# Designing a nanobody against a DUF2283 domain-containing protein

Target, a DUF2283 domain-containing protein from the DPANN group: MKTKNLIYNGIGKGVWNYDLKHDILLLKVKNLLYEKSVDIDDYTIHFDPGGLTMGLEIEDASKVLDVSKEALRQISFFRYDILIKGGRIQIKILLLTKSRNKELKLQQDIERVLEQEQTALEVSCSTK

Starting nanobody, numbered sequentially along the chain: QVQLVESGGGSVQAGGSLRLSCAASGRSVSDYTVAWFRQAPGKERENVAVILRGRGRKYYAESVKGRFTISRDNAKNTVYLQMNSLKPEDTAVYYCAALFSKFVSADLEEYVQYWGQGTQVTVSS

Computed backbone of the complex, before any changes:
Amino acid sequence: MKTKNLIYNGIGKGVWNYDLKHDILLLKVKNLLYEKSVDIDDYTIHFDPGGLTMGLEIEDASKVLDVSKEALRQISFFRYDILIKGGRIQIKILLLTKSRNKELKLQQDIERVLEQEQTALEVSCSTK
Amino acid sequence: QVQLVESGGGSVQAGGSLRLSCAASGRSVSDYTVAWFRQAPGKERENVAVILRGRGRKYYAESVKGRFTISRDNAKNTVYLQMNSLKPEDTAVYYCAALFSKFVSADLEEYVQYWGQGTQVTVSS
């Protein structure tokens, strides 16, 4: 079985939305075709039929990212990278936002073991 | 390929109770966020209850909080909406929907993969 090539399918195509009432942050590629998801802790990654990421959701986002809900309404830039290799998944997230008139840079880097075999891939999504 | 079949609608007097069922076929309901929506004549469709994919966190509209309870039975692959203390303003067509996303705001239709057919609930004075 061949490993899929590295792909940056969502660079410059990312959009975001924040559900203030439920504290859920959605980072996604516009006009997605959905196939399946992987749930890891408070993160959910959505994939299209070709195995490319179409979205990343964060539940309890203000708590997980340790910022105010106000900051999550003022995101100016995001990037996330997902690497699946050797039965492991790594998720890297970068957000630029504001809180109390200060610009903030938020970074998350998590890695987990996958219970089910997944095709090896590297995909990214960002606003720019 | 998931089909959603709703049941349990009907007519009741104010103060009464009904339980709606949303039976899924195909994939497990726990792989999807399942939501109940309702639409009264002349009004926009609104979400009344949600059970999220995975861990099953639950959310309710303020108008039904404390009266409605959403639940999931994975063995029967079914989601329920228990509606207690019904009021005439609860009269509507109730729909269940399966969404791949946890995001159930104003862009909800973008994320809905499957809709049920709808079931009528009528609450008389």

All structures and outcomes here are computed predictions, with no laboratory measurement behind them.

## Round 1: Phe100 to Tyr

If I had to sum up the predicted effect of Phe100 to Tyr in a word, it would be "better". Both rings at this CDR3 position pack against the target's Tyr34, His46 and Met54, while the binder's Gln113 loses contact with target Tyr34. The added hydroxyl may suit this partly polar patch, but no new contact explains the gain. This variant becomes the parent, the design on which further substitutions are made.

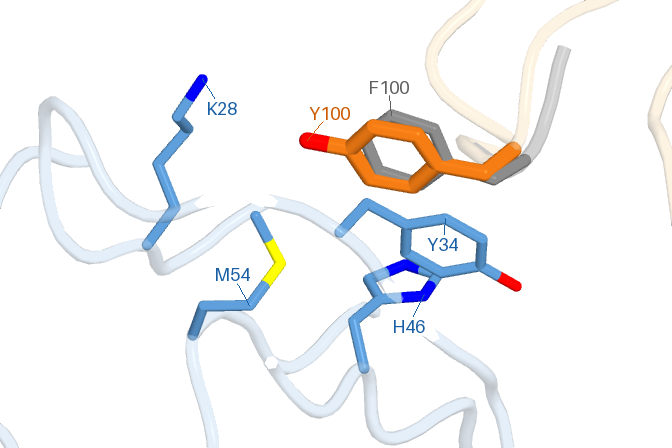
Phe100 (gray) to Tyr (orange), with the target's Lys28, Tyr34, His46 and Met54 in blue. The close-ups each come from a single predicted structure, whose polar contacts are dashed; the text goes by what most predictions agree on, which may be fewer bonds.

## Round 2: Phe103 to Ile

As a variant of the parent, Phe103 to Ile is predicted to be a stronger binder. In CDR3, Phe103 lies against the target's Asn17, Tyr18, Asp19 and Leu26. Ile gives up Tyr18 and a backbone hydrogen bond to target Glu57, but reaches target Ile24. The binder's Tyr111 also gains a hydrogen bond to target Asn17. A compact, branched hydrocarbon probably fits these strands more comfortably than a ring. Ile103 is carried forward.

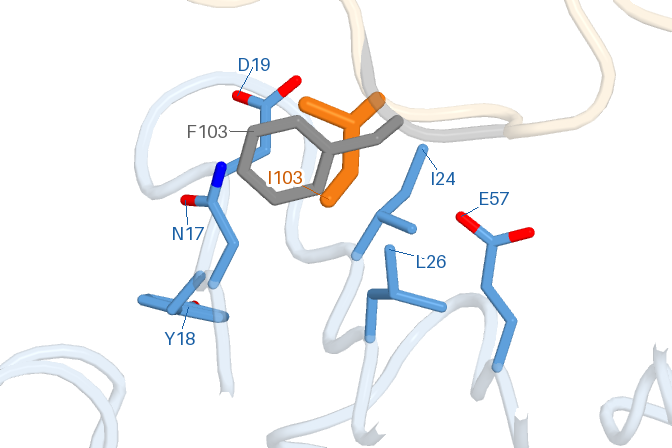
Phe103 to Ile, with target Asn17, Tyr18, Asp19, Ile24, Leu26 and Glu57.

## Round 3: Lys58 to Thr

The binder with Lys58 to Thr should bind about as avidly as the parent, by prediction. Neither side chain at this CDR2 position makes lasting contact with the target, which probably explains the indifference. The parent keeps Lys58.

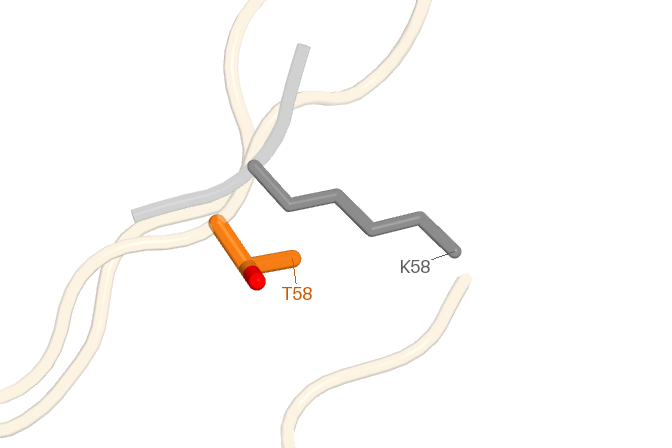
Lys58 to Thr, with no target residue near enough to draw.

## Round 4: Val104 to Asp

For Val104 to Asp, the one-word prediction is "worse". Both residues at this CDR3 position rest on the target's His22 and hydrogen-bond through their backbone to its Asp19. Since the contacts persist, the likely cost is chemical: a carboxylate is hard to strip of water, and here it sits near another negative charge. Val104 stays.

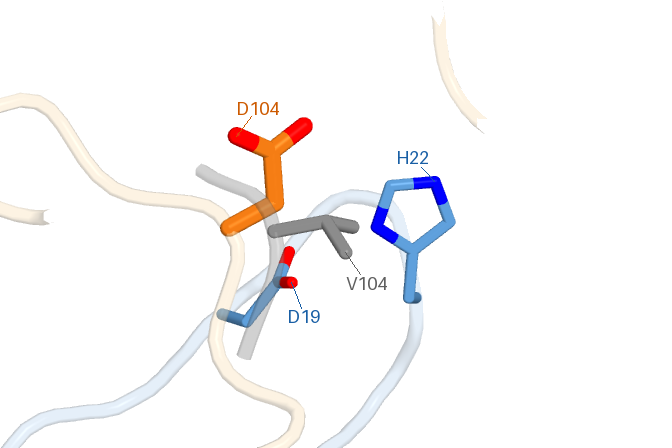
Val104 to Asp, with target Asp19 and His22.

## Round 5: Arg57 to Thr

Arg57 to Thr gives a binder predicted to be about as effective as the parent. The CDR2 arginine forms a salt bridge with the target's Asp60, whereas Thr has no steady partner. Salt bridges exposed to water often contribute little, and this may be one such case. The parent is unchanged.

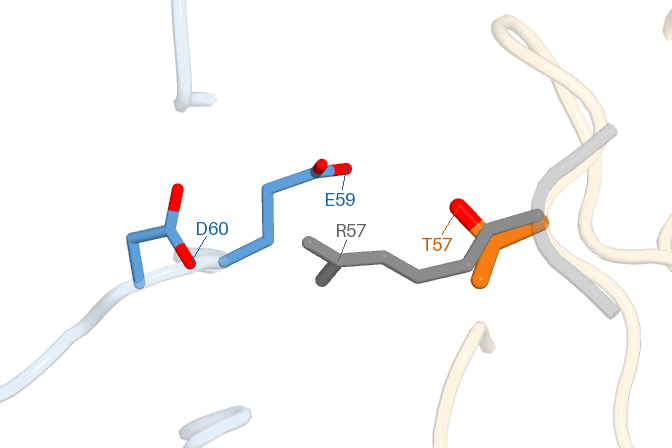
Arg57 to Thr, with target Glu59 and Asp60.

## Round 6: Arg57 to Ser

With Arg57 to Ser, the binder is expected to hold the target about as avidly as the parent does. The bridge to target Asp60 again disappears with nothing to replace it. Both small polar residues are tolerated, suggesting that this charge is dispensable, but neither improves matters and Arg57 remains.

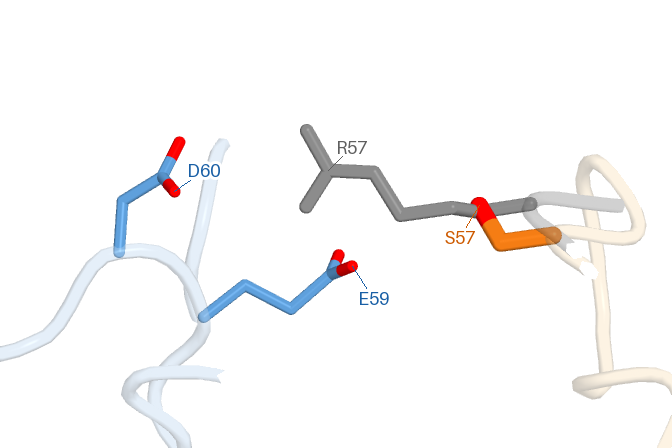
Arg57 to Ser, with target Glu59 and Asp60.

## Round 7: Tyr100 to Leu

Summed up briefly, Tyr100 to Leu is predicted to be "far worse". Leu still touches the target's Tyr34 but loses His46 and Met54. Other contacts go too, including binder Ile103 against target Asp19 and binder Gln113 against target Tyr34. Leu seems too short to span the patch that a flat ring covers, which may unsettle the rest of CDR3. Tyr100 stays.

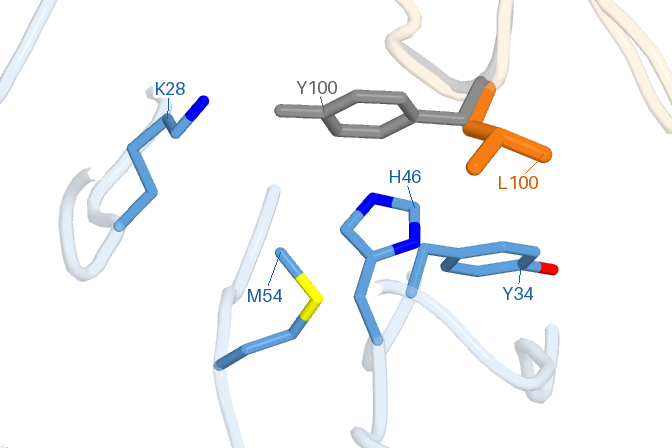
Tyr100 to Leu, with target Lys28, Tyr34, His46 and Met54.

## Round 8: Tyr100 to Met

As a variant of the parent, Tyr100 to Met is a much weaker binder in the prediction. Like Leu, Met keeps only the target's Tyr34, and the binder's Ile103 slips away from target Asn17 and Asp19. A longer, flexible hydrophobic chain thus fails to stand in for Phe or Tyr, which points to a need for the aromatic ring itself. Tyr100 is retained.

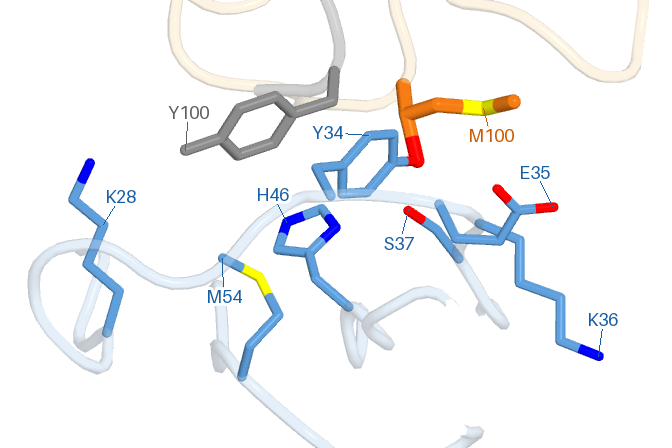
Tyr100 to Met, with target residues including Tyr34, His46 and Met54.

## Round 9: Arg27 to Gln

The binder with Arg27 to Gln should have about the parent's predicted avidity. In CDR1, Arg27 forms a salt bridge with the target's Glu35 and a hydrogen bond to its backbone, and Gln keeps neither. Meanwhile the binder's Arg57 picks up a bridge to target Glu59. Either that compensates or the CDR1 contact matters little. The parent keeps Arg27.

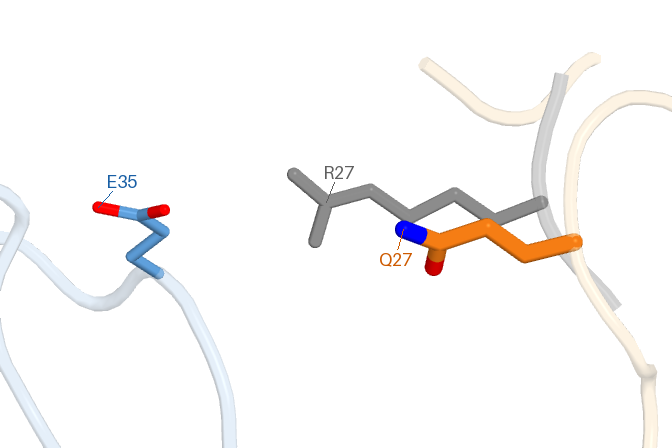
Arg27 to Gln, with target Glu35.

## Round 10: Leu99 to Arg

In a word, the prediction for Leu99 to Arg is "better". Neither residue at this CDR3 position is in steady contact with the target. The binder's Arg57 gains the bridge to target Glu59, but it also did so in round 9 without a net benefit, so the contacts leave the gain unexplained. Arg99 might support the loop's shape or complement the acidic site from a distance. It joins the parent.

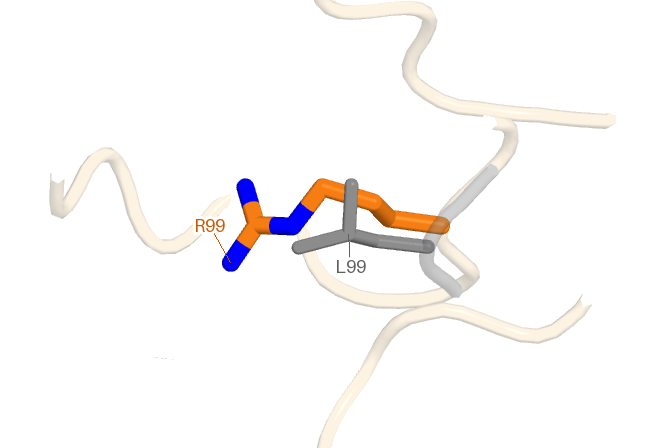
Leu99 to Arg, with no target residue within drawing range.

## Round 11: Ala106 to Pro

Ala106 to Pro yields a variant predicted to bind more strongly than the parent. Neither residue has a persistent target contact, and the other contacts are unchanged. Proline restricts backbone rotation, so one plausible explanation is that it holds CDR3 nearer its bound shape. Pro106 is carried forward.

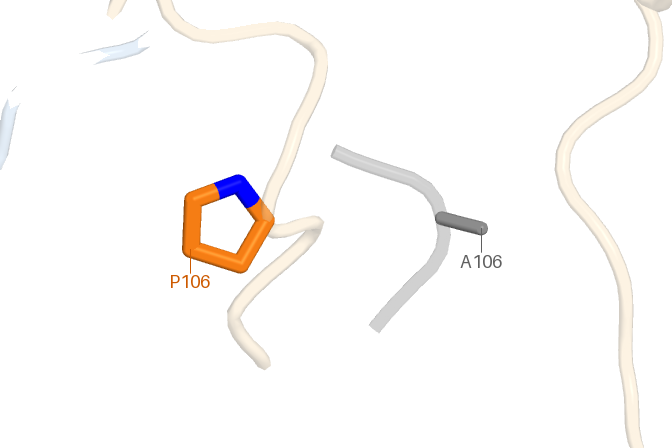
Ala106 to Pro, with the old binder laid onto the new pose and no target residue near enough to draw.

## Round 12: Leu52 to Ile

The binder with Leu52 to Ile is expected to bind less avidly than the parent. In CDR2, Leu52 only grazes the target's Ile24 and Glu59, and Ile makes no regular contact. So light a touch hardly explains the loss by itself. Moving the branch closer to the backbone may also disturb the binder's own packing. Leu52 stays.

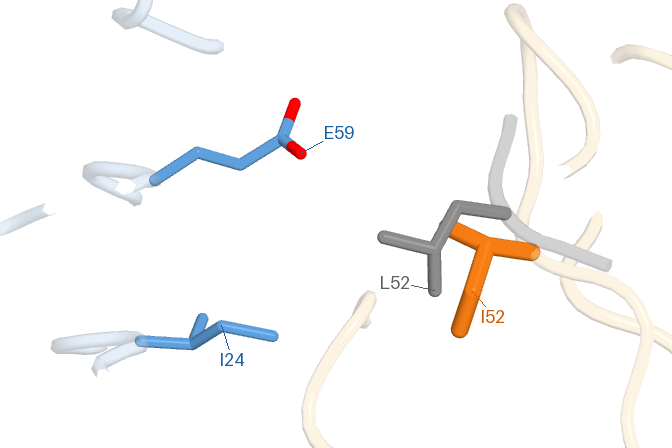
Leu52 to Ile, with target Ile24 and Glu59.

## Round 13: Leu52 to Pro

If I had to give Leu52 to Pro one word, the predicted verdict would be "worse". Pro also loses the light contact with the target. Binder Tyr32 now meets target Tyr34, but binder Arg57 loses its bridge to target Glu59, and binder Lys102 leaves target Ile24. Taken with round 12, this suggests that the shape of Leu helps position its neighbors. The parent keeps it.

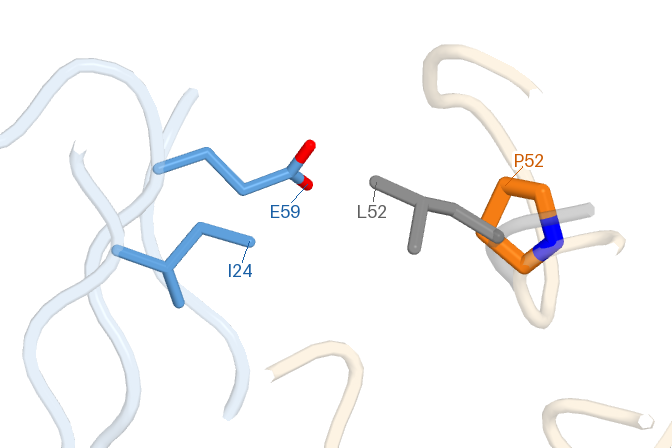
Leu52 to Pro, with target Ile24 and Glu59.

## Round 14: Ile103 to Gly

As a variant of the parent, Ile103 to Gly is computed to be a weaker binder. The backbone hydrogen bond to target Glu57, present again in the current parent, survives. All packing against target Asn17, Asp19, Ile24 and Leu26 vanishes, as do hydrogen bonds from binder Ser101 to target Glu57 and binder Tyr111 to target Asn17. Gly probably leaves a gap and loosens the loop. Ile103 stays.

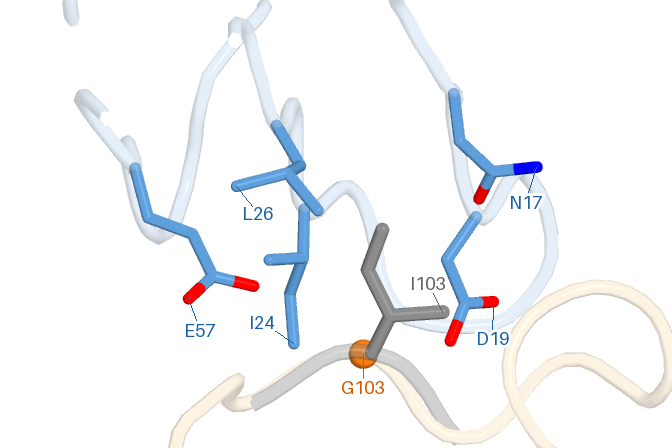
Ile103 to Gly, with target Asn17, Asp19, Ile24, Leu26 and Glu57.

## Round 15: Ser105 to Ile

With Ser105 to Ile, the binder should bind less avidly than the parent, according to the prediction. This CDR3 residue keeps its backbone hydrogen bond to the target's Asp19, and Ile adds packing against target His22. An extra contact is therefore no guarantee of improvement. A bulky nonpolar group may be ill suited to these polar surroundings, or may strain the loop. Ser105 remains.

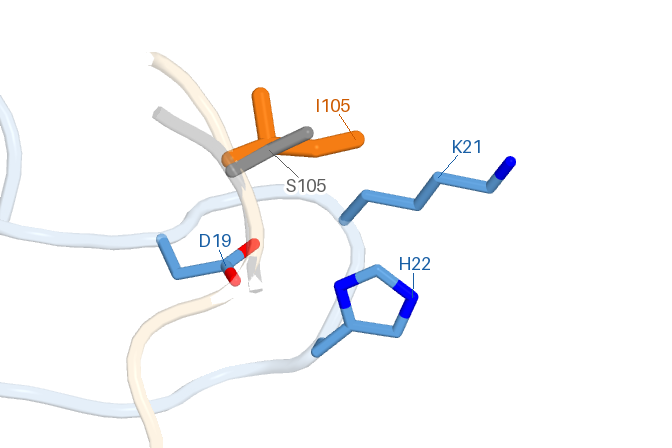
Ser105 to Ile, with target Asp19, Lys21 and His22.

## Round 16: Ile103 to Trp

The short verdict predicted for Ile103 to Trp is "far worse". Trp retains Ile's target partners and adds target Tyr18, and CDR2 gains contacts as well. However, binder Tyr111 loses its hydrogen bond to target Asn17, and binder Arg27 lets go of target Glu35. The large indole probably forces the binder to shift. With Phe and Gly also behind Ile, the site appears to prefer intermediate bulk. Ile103 is kept.

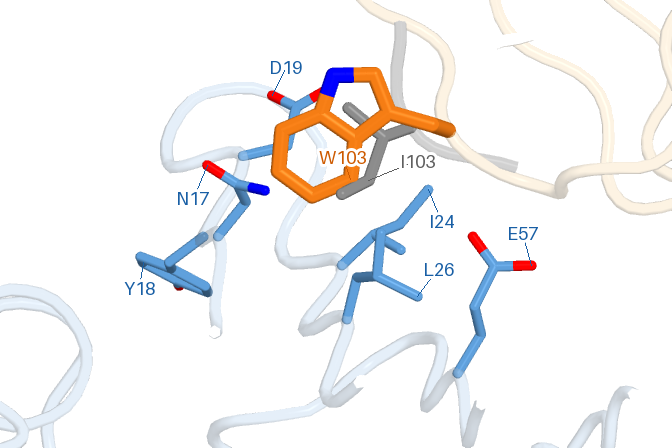
Ile103 to Trp, with target Asn17, Tyr18, Asp19, Ile24, Leu26 and Glu57.

## The best design

The parent from round 11 is best overall, combining Leu99 to Arg, Phe100 to Tyr, Phe103 to Ile and Ala106 to Pro. It is predicted to bind far better than the starting nanobody, with a confidently modelled interface.

Final sequence: QVQLVESGGGSVQAGGSLRLSCAASGRSVSDYTVAWFRQAPGKERENVAVILRGRGRKYYAESVKGRFTISRDNAKNTVYLQMNSLKPEDTAVYYCAARYSKIVSPDLEEYVQYWGQGTQVTVSS

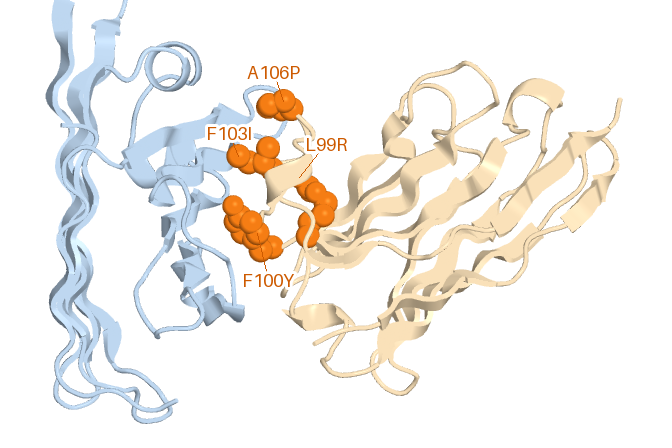
The final complex, with the target pale blue, the binder pale orange and the side chains that differ from the start as orange spheres.

## What this target wants from a binder

The predictions favor an interface carried by CDR3. Position 100 needs an aromatic ring, preferably Tyr, against the target's Tyr34 and His46. Position 103 needs a medium-sized hydrophobic side chain, with Ile the best tried, over the target's Ile24 and Leu26. Val104 and Ser105 are favored where the binder's backbone meets target Asp19. Arg99, Pro106 and Leu52 seem to help indirectly, despite little or no contact.

Positive binder residues complement the target's acidic patch: Arg53 pairs with Asp39, Arg55 with Asp42 and Glu59, and Lys102 with Glu59. Those positions were not varied, so their importance is untested, while the binder's Arg27, Arg57 and Lys58 can each be replaced with little predicted effect.

The predictions argue against Leu or Met at 100, Gly or Trp at 103, Asp at 104, Ile at 105, and Ile or Pro at 52. Above all, they favor side chains that fit the site over those that merely touch more of it.